Mutating a minibinder against a bacterial PIN domain nuclease

The target was a bacterial PIN domain nuclease, from a family known for cleaving RNA. Its binding site comprised helices and adjoining loops bearing both hydrophobic and charged side chains.

Target sequence: MIAIDTNVVVRFLTRDDERQYAKAFQMIRNAPRIFLSDTVILETEWVLRHAYGFSSKEIHSAMTALFGLENIVLRDARALSAALAWYMAGSDFADALHLALCAHCQELFTFDKAFFRHIGTKSKCPVRLL

The 93-residue starting minibinder: MSLSSSRKEELLELARLVSAVLNDGGFEALEDAIGDKFLVFMLAQLALLYRNKASDEVIAQQAKDVKKAIEKLSPEEKKKVDELWEEFEKKRQ

Structure prediction before any mutation:
């Protein structure tokens, strides 16, 4: 099983460098199993939004399609699925992923009122204001 | 990768159609119709490029690669995809 970093993912998604895209395409097409870490996924969303100006809807579709490839391996696909659902509903992606990774916890405390308002207490791990 | 004007316009029109389908919630229907997950990804990627200011040359090249992959679908898969295109074209008008 191999891993790829954020730069490879971004080149593969955006095709903004044809030579690097061709290399990324061949690797992703031919490798039997490719691991994407939570930190690479988090960084990918940030890069696509800030460096490329993509909307959250466009990023959600691109990431969902990428994770749907048969050879992509995620650390916790259920957590990522939950994070993507909150993201599509309007939550910041970092907040959504942090919360998804806390599903075994009783509560997630935050100072962020917007995070609390978007999620509330409906999650498996309720979000609480300090 | 140089394309004639007429061929480039055809490829850009395919990209526009794919983008419209995916923007209107057609992703799940395409995923259900197409067994090749890599082709589903290529369609999502084409829509992303079209909506987000990629050059016409990059969009046309991706659309060309997508068109070649669609041509390799089974007759059953092609029929379902063609029905989706027609359905979404009617909504657009």
């Amino acid at each position: 099983m191999i891993a790829i970093d954020t730069n490879v993912v971004v080149r593969f998604l955006t095709r903004d460098d044809e030579r690097q895209y061709a290399k990324a395409f061949q690797m992703i097409r031919n490798a039997p199993r490719i691991f994407l870490s939570d930190t690479v996924i988090l960084e990918t969303e940030w890069v696509l939004r800030h460096a490329y100006g993509f909307s959250s809807k466009e990023i959600h579709s691109a990431m969902t399609a990428l994770f749907g490839l048969e050879n992509i391996v995620l650390r916790d696909a259920r957590a990522l699925s939950a994070a993507l659902a909150w993201y599509m509903a309007g939550s910041d992606f970092a907040d959504a992923l942090h919360l998804a990774l806390c599903a075994h916890c009783q509560e997630l405390f935050t100072f962020d009122k917007a995070f609390f308002r978007h999620i509330g207490t409906k999650s498996k791990c309720p979000v609480r204001l300090l | 990768m140089s394309l004639s004007s007429s061929r480039k316009e055809e490829l850009l029109e395919l990209a526009r159609l794919v983008s419209a389908v995916l923007n209107d919630g057609g992703f799940e229907a395409l995923e259900d119709a197409i067994g090749d997950k890599f082709l589903v990804f290529m369609l999502a990627q084409l829509a992303l490029l079209y909506r987000n200011k990629a050059s016409d040359e990059v969009i046309a090249q991706q659309a060309k690669d997508v068109k070649k992959a669609i041509e390799k679908l089974s007759p059953e898969e092609k029929k379902k995809v063609d029905e989706l295109w027609e359905e979404f074209e009617k909504k657009r008008q």

All structures and binding effects described here were computed, and however reasonable they seem, none was measured. The binder met the target mainly through its third helix. Each step mutated the baseline, the best design up to that point, and mutations were carried forward only where stated.

The first step, Q to Y at position 62 and D to N at position 65, was predicted to diminish binding greatly. From the fourth helix, Q62 had hydrogen-bonded to target R15 and D65 had formed a salt bridge with it. Disturbing these pairings may have been responsible, but the mutant could not be placed reliably.

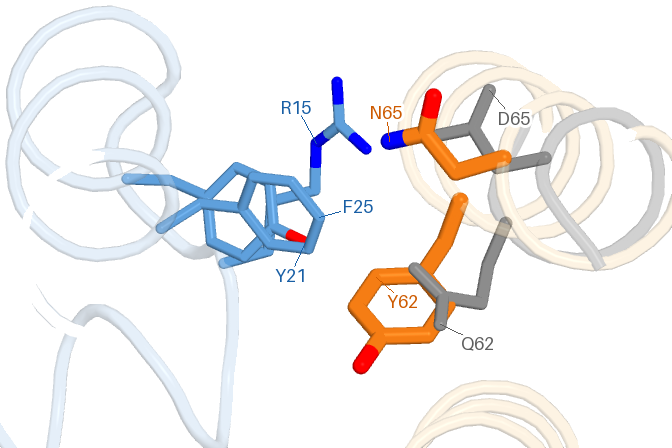
Q to Y at position 62 and D to N at position 65 (old side chains gray, new orange), with target R15, Y21 and F25 (blue). Here and below, any dashes link polar atoms that lie close in one sampled model; the text follows the consensus of the predictions, so the two can differ.

Changing Q to Y at position 45 and R to K at position 51 had a strongly negative predicted effect. In the third helix, Q45 had hydrogen-bonded to the backbone of target F12, and R51 had paired with target E58. No dependable model of the complex emerged, leaving the new contacts unknown.

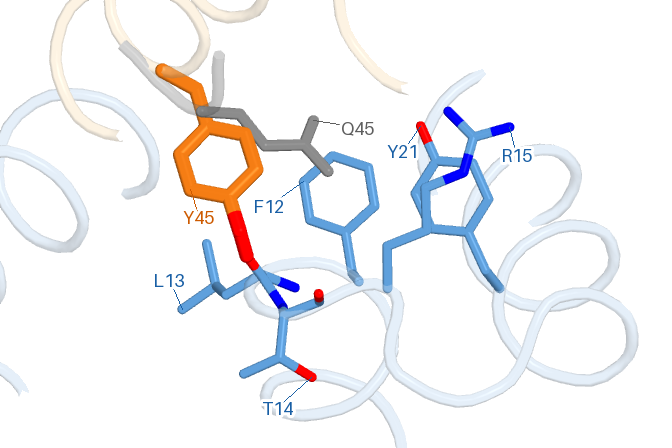
Q to Y at position 45, with target F12, L13, T14, R15 and Y21.

The third step, F to W at position 38 and N to R at position 52, was predicted to boost binding greatly and became the baseline. W38 retained contact with target F12, R29 and L69, though not F25. R52 exchanged asparagine's hydrogen bond to target E58 for bonds to the backbone of target T14 and R15, while binder D65 lost its salt bridge. Arginine's reach plausibly suited that loop, although neither mutation was tested alone.

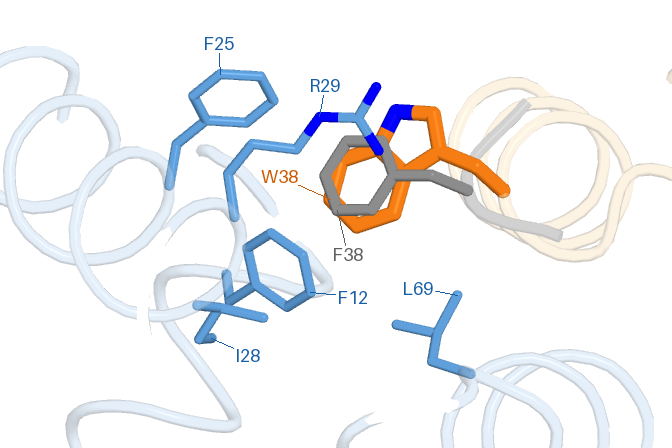
F to W at position 38, with target F12, F25, R29 and L69.

Together, F to I at position 27 and L to F at position 49 were expected to hurt. F27, in the second helix, had rested against target S61, T64 and A65, whereas the smaller isoleucine made no lasting contact. F49 extended from target R15 to L13 and T14, apparently without compensating.

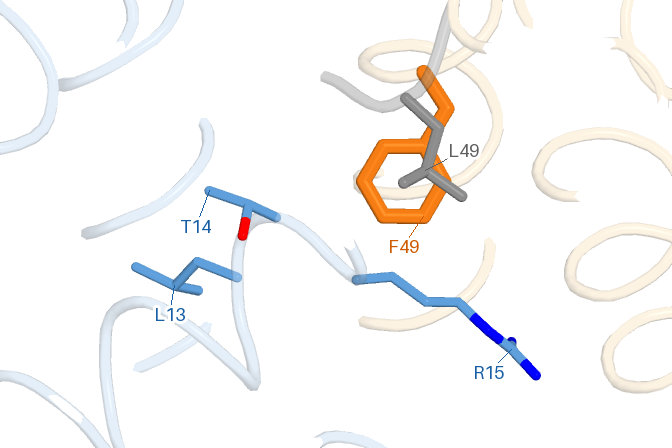
L to F at position 49, with target L13, T14 and R15.

The design with V to A at position 40 and R to L at position 51 was far inferior by the score. A40 gave up only a glancing contact with target A65. Leucine lost arginine's salt bridge to target E58, its packing against F54 and its hydrogen bond to the G53 backbone, which seemed the heavier cost.

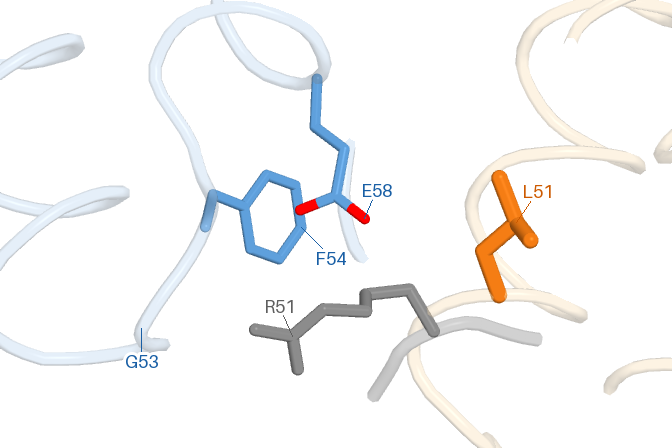
R to L at position 51, with target G53, F54 and E58.

The predicted effect of G to W at position 25 and L to S at position 49 was neutral. W25, in a binder loop, found no consistent partner. Serine replaced leucine's packing against target R15 with a hydrogen bond to the target T14 backbone, perhaps an even trade.

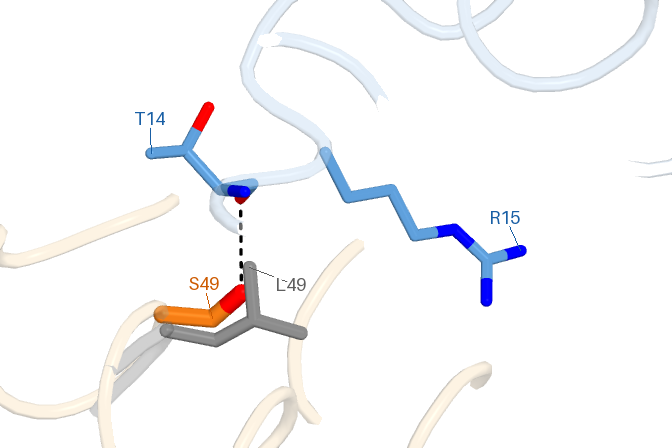
L to S at position 49, with target T14 and R15.

Mutating F to Y at position 41 and L to F at position 48 was expected to hurt badly. Y41 stayed among target F12, L13, A65, L66 and L69 and added a hydrogen bond to the F12 backbone, while F48 lost contact with target L13. Burying a hydroxyl, or crowding in another ring, may have outweighed the new bond.

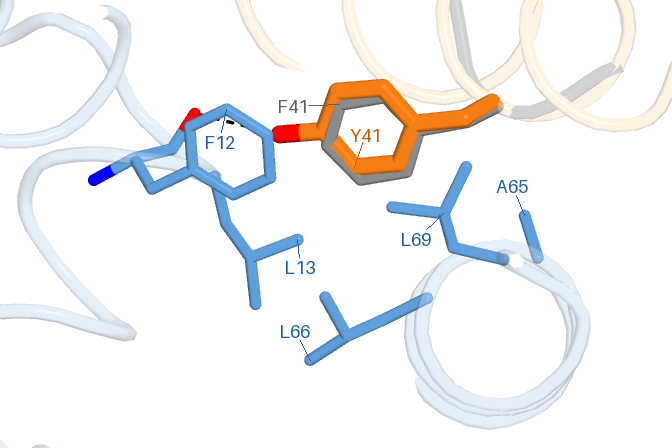
F to Y at position 41, with target F12, L13, A65, L66 and L69.

In the eighth step, W to F at position 38 and R to K at position 51 were predicted to diminish binding sharply. F38 regained target F25. Lysine still lay against target E58 but lacked the salt bridge and the contacts with target G53 and F54, suggesting that positive charge alone was insufficient there.

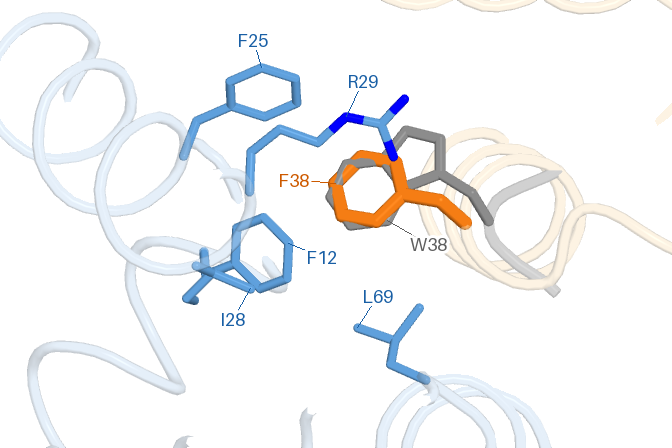
W to F at position 38, with target F12, F25, R29 and L69.

Pairing W to Y at position 38 with R to A at position 52 gave a design far inferior by the score. Y38 touched target F25 instead of F12, and alanine's methyl group could not hydrogen-bond to the backbone of target T14 and R15. The return of binder D65's salt bridge evidently did not offset these changes.

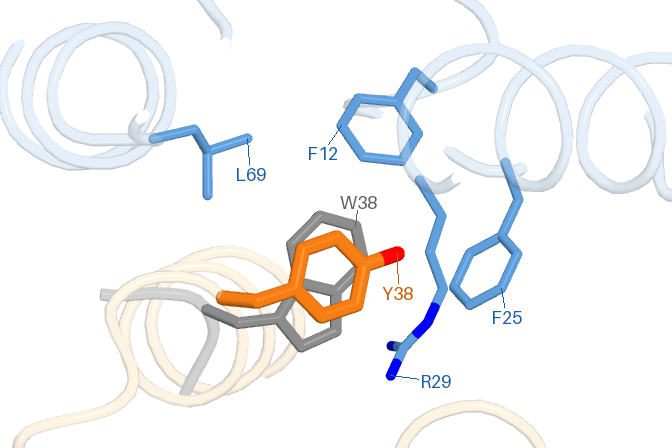
W to Y at position 38, with target F12, F25, R29 and L69.

For L to Q at position 22 and R to N at position 52, the predicted effect was strongly negative. Q22, in the first helix, traded a faint contact with target K57 for a hydrogen bond to target S61, while binder F27 lost its packing. N52 bonded to target E58 again instead of the T14 and R15 backbone. Either loss could have mattered.

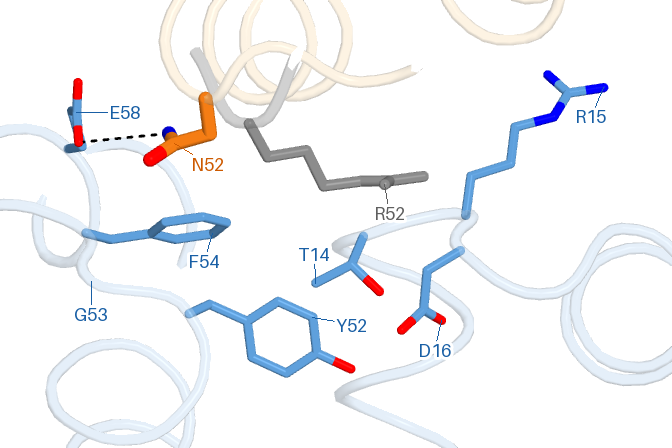
R to N at position 52, with target T14, R15, F54 and E58.

Introducing L to P at position 22 and A to V at position 44 left predicted binding about the same. Proline shed the marginal contact with target K57, and valine settled against target S61 and A65, which alanine had only grazed. Binder L48 meanwhile parted from target L13, possibly cancelling any gain.

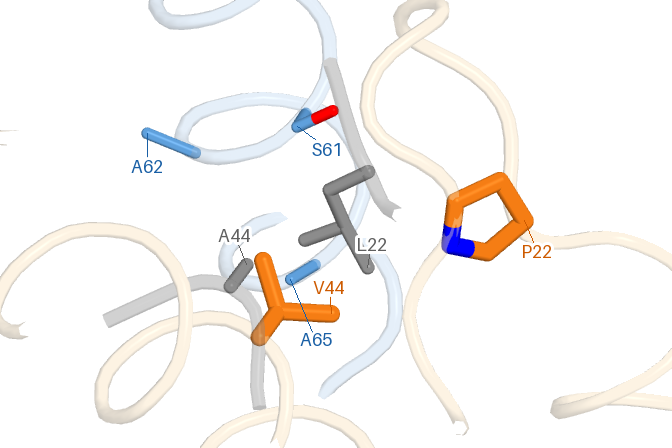
A to V at position 44 and L to P at position 22, with target S61, A62 and A65.

The twelfth step, V to L at position 40 and M to F at position 42, was expected to help and became the baseline. L40, like valine, only brushed target A65. Where methionine had lacked a stable partner, F42 met target F25, and binder Q61 gained a hydrogen bond to target R15. The aromatic pairing was a plausible cause, though it was not isolated.

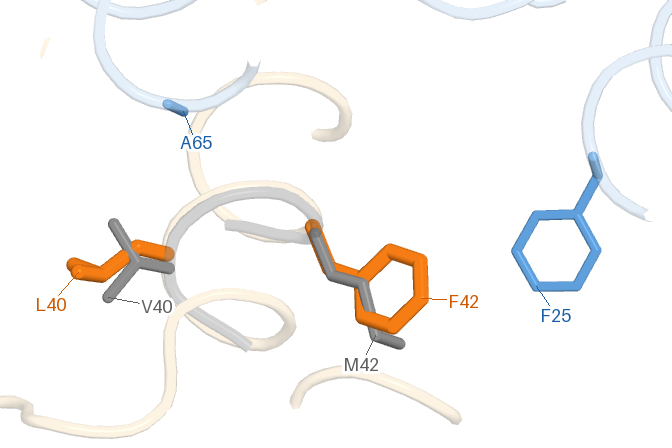
M to F at position 42 and V to L at position 40, with target F25 and A65.

With W to Y at position 38 and F to Y at position 41, the design was inferior by the score. In this baseline W38 reached target F12, F25, R29 and L69, but Y38 kept only R29 and L69. Y41 retained its packing and hydrogen-bonded to the backbone of target F12 and L13, seemingly too little recompense for reduced aromatic contact.

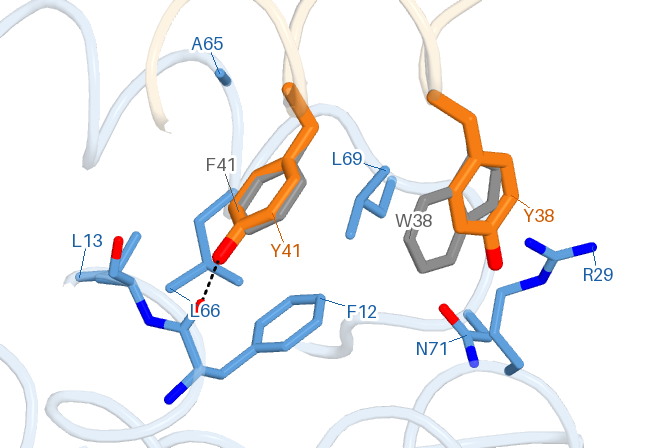
F to Y at position 41 and W to Y at position 38, with target F12, L13, R29 and L69.

Changing A to E at position 15 and L to V at position 40 was predicted to diminish binding greatly. Binder position 15 remained off the interface, and position 40 still only skimmed target A65. Binder K72 approached the like-charged target R29, but the contacts did not readily explain so large a decline.

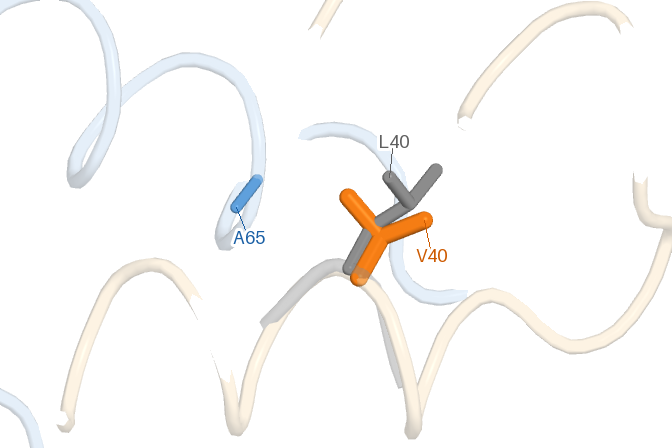
L to V at position 40, with target A65.

The mutations E to M at position 31 and K to R at position 37 were expected to make little difference. Methionine lay more fully against target T64 than glutamate had, and arginine added a backbone hydrogen bond to lysine's contact with target G68. These additions may have been too peripheral to count.

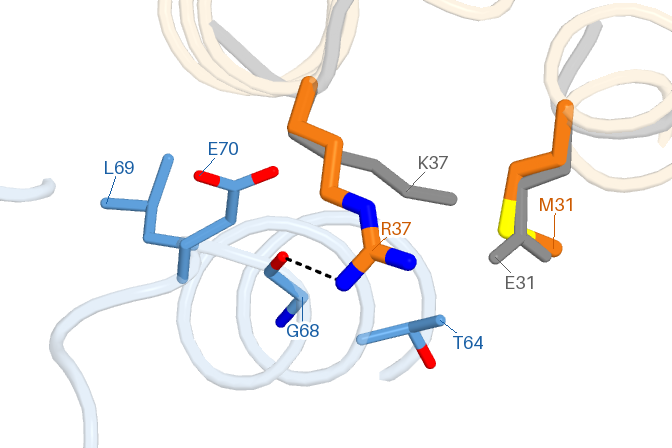
K to R at position 37 and E to M at position 31, with target T64 and G68.

Combining E to R at position 13 with K to P at position 37 gave a design comparable to the baseline by the score. Binder position 13 engaged the target in neither form. Proline contacted target L69 rather than G68, again suggesting a tolerant position.

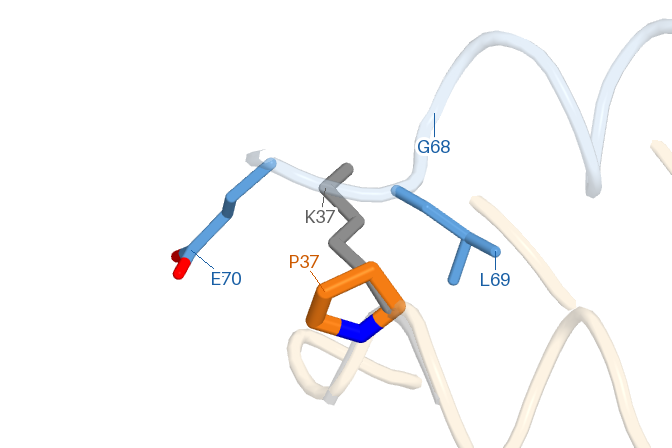
K to P at position 37, with target G68, L69 and E70.

The best design was therefore that of the twelfth step, carrying W38, L40, F42 and R52. It was far superior to the start by the score, and its interface was modelled with confidence.

Final sequence: MSLSSSRKEELLELARLVSAVLNDGGFEALEDAIGDKWLLFFLAQLALLYRRKASDEVIAQQAKDVKKAIEKLSPEEKKKVDELWEEFEKKRQ

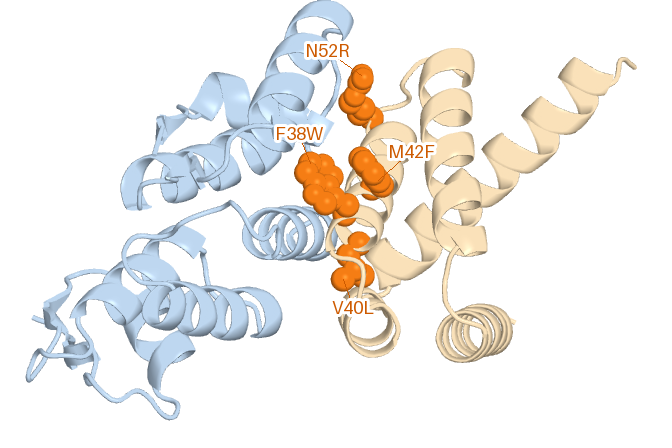
The final complex, with the target pale blue, the binder pale orange and side chains that differ from the start as orange spheres.

The predictions favored a third helix with aromatic residues at one end and arginines at the other. Binder W38, F41 and F42 covered the hydrophobic surface around target F12, F25 and L69, with F27 and L48 packing nearby and Q45 bonding to the target F12 backbone. Binder R51 paired with target E58, and R52 reached the backbone of target T14 and R15. Binder positions 25, 31, 37 and 44 tolerated the changes tried. Designs fared worse when they replaced either arginine, placed tyrosine at position 38 or 41, or shrank F27, although paired mutations made each attribution an inference. Extra hydrogen bonds alone did not ensure better predicted binding.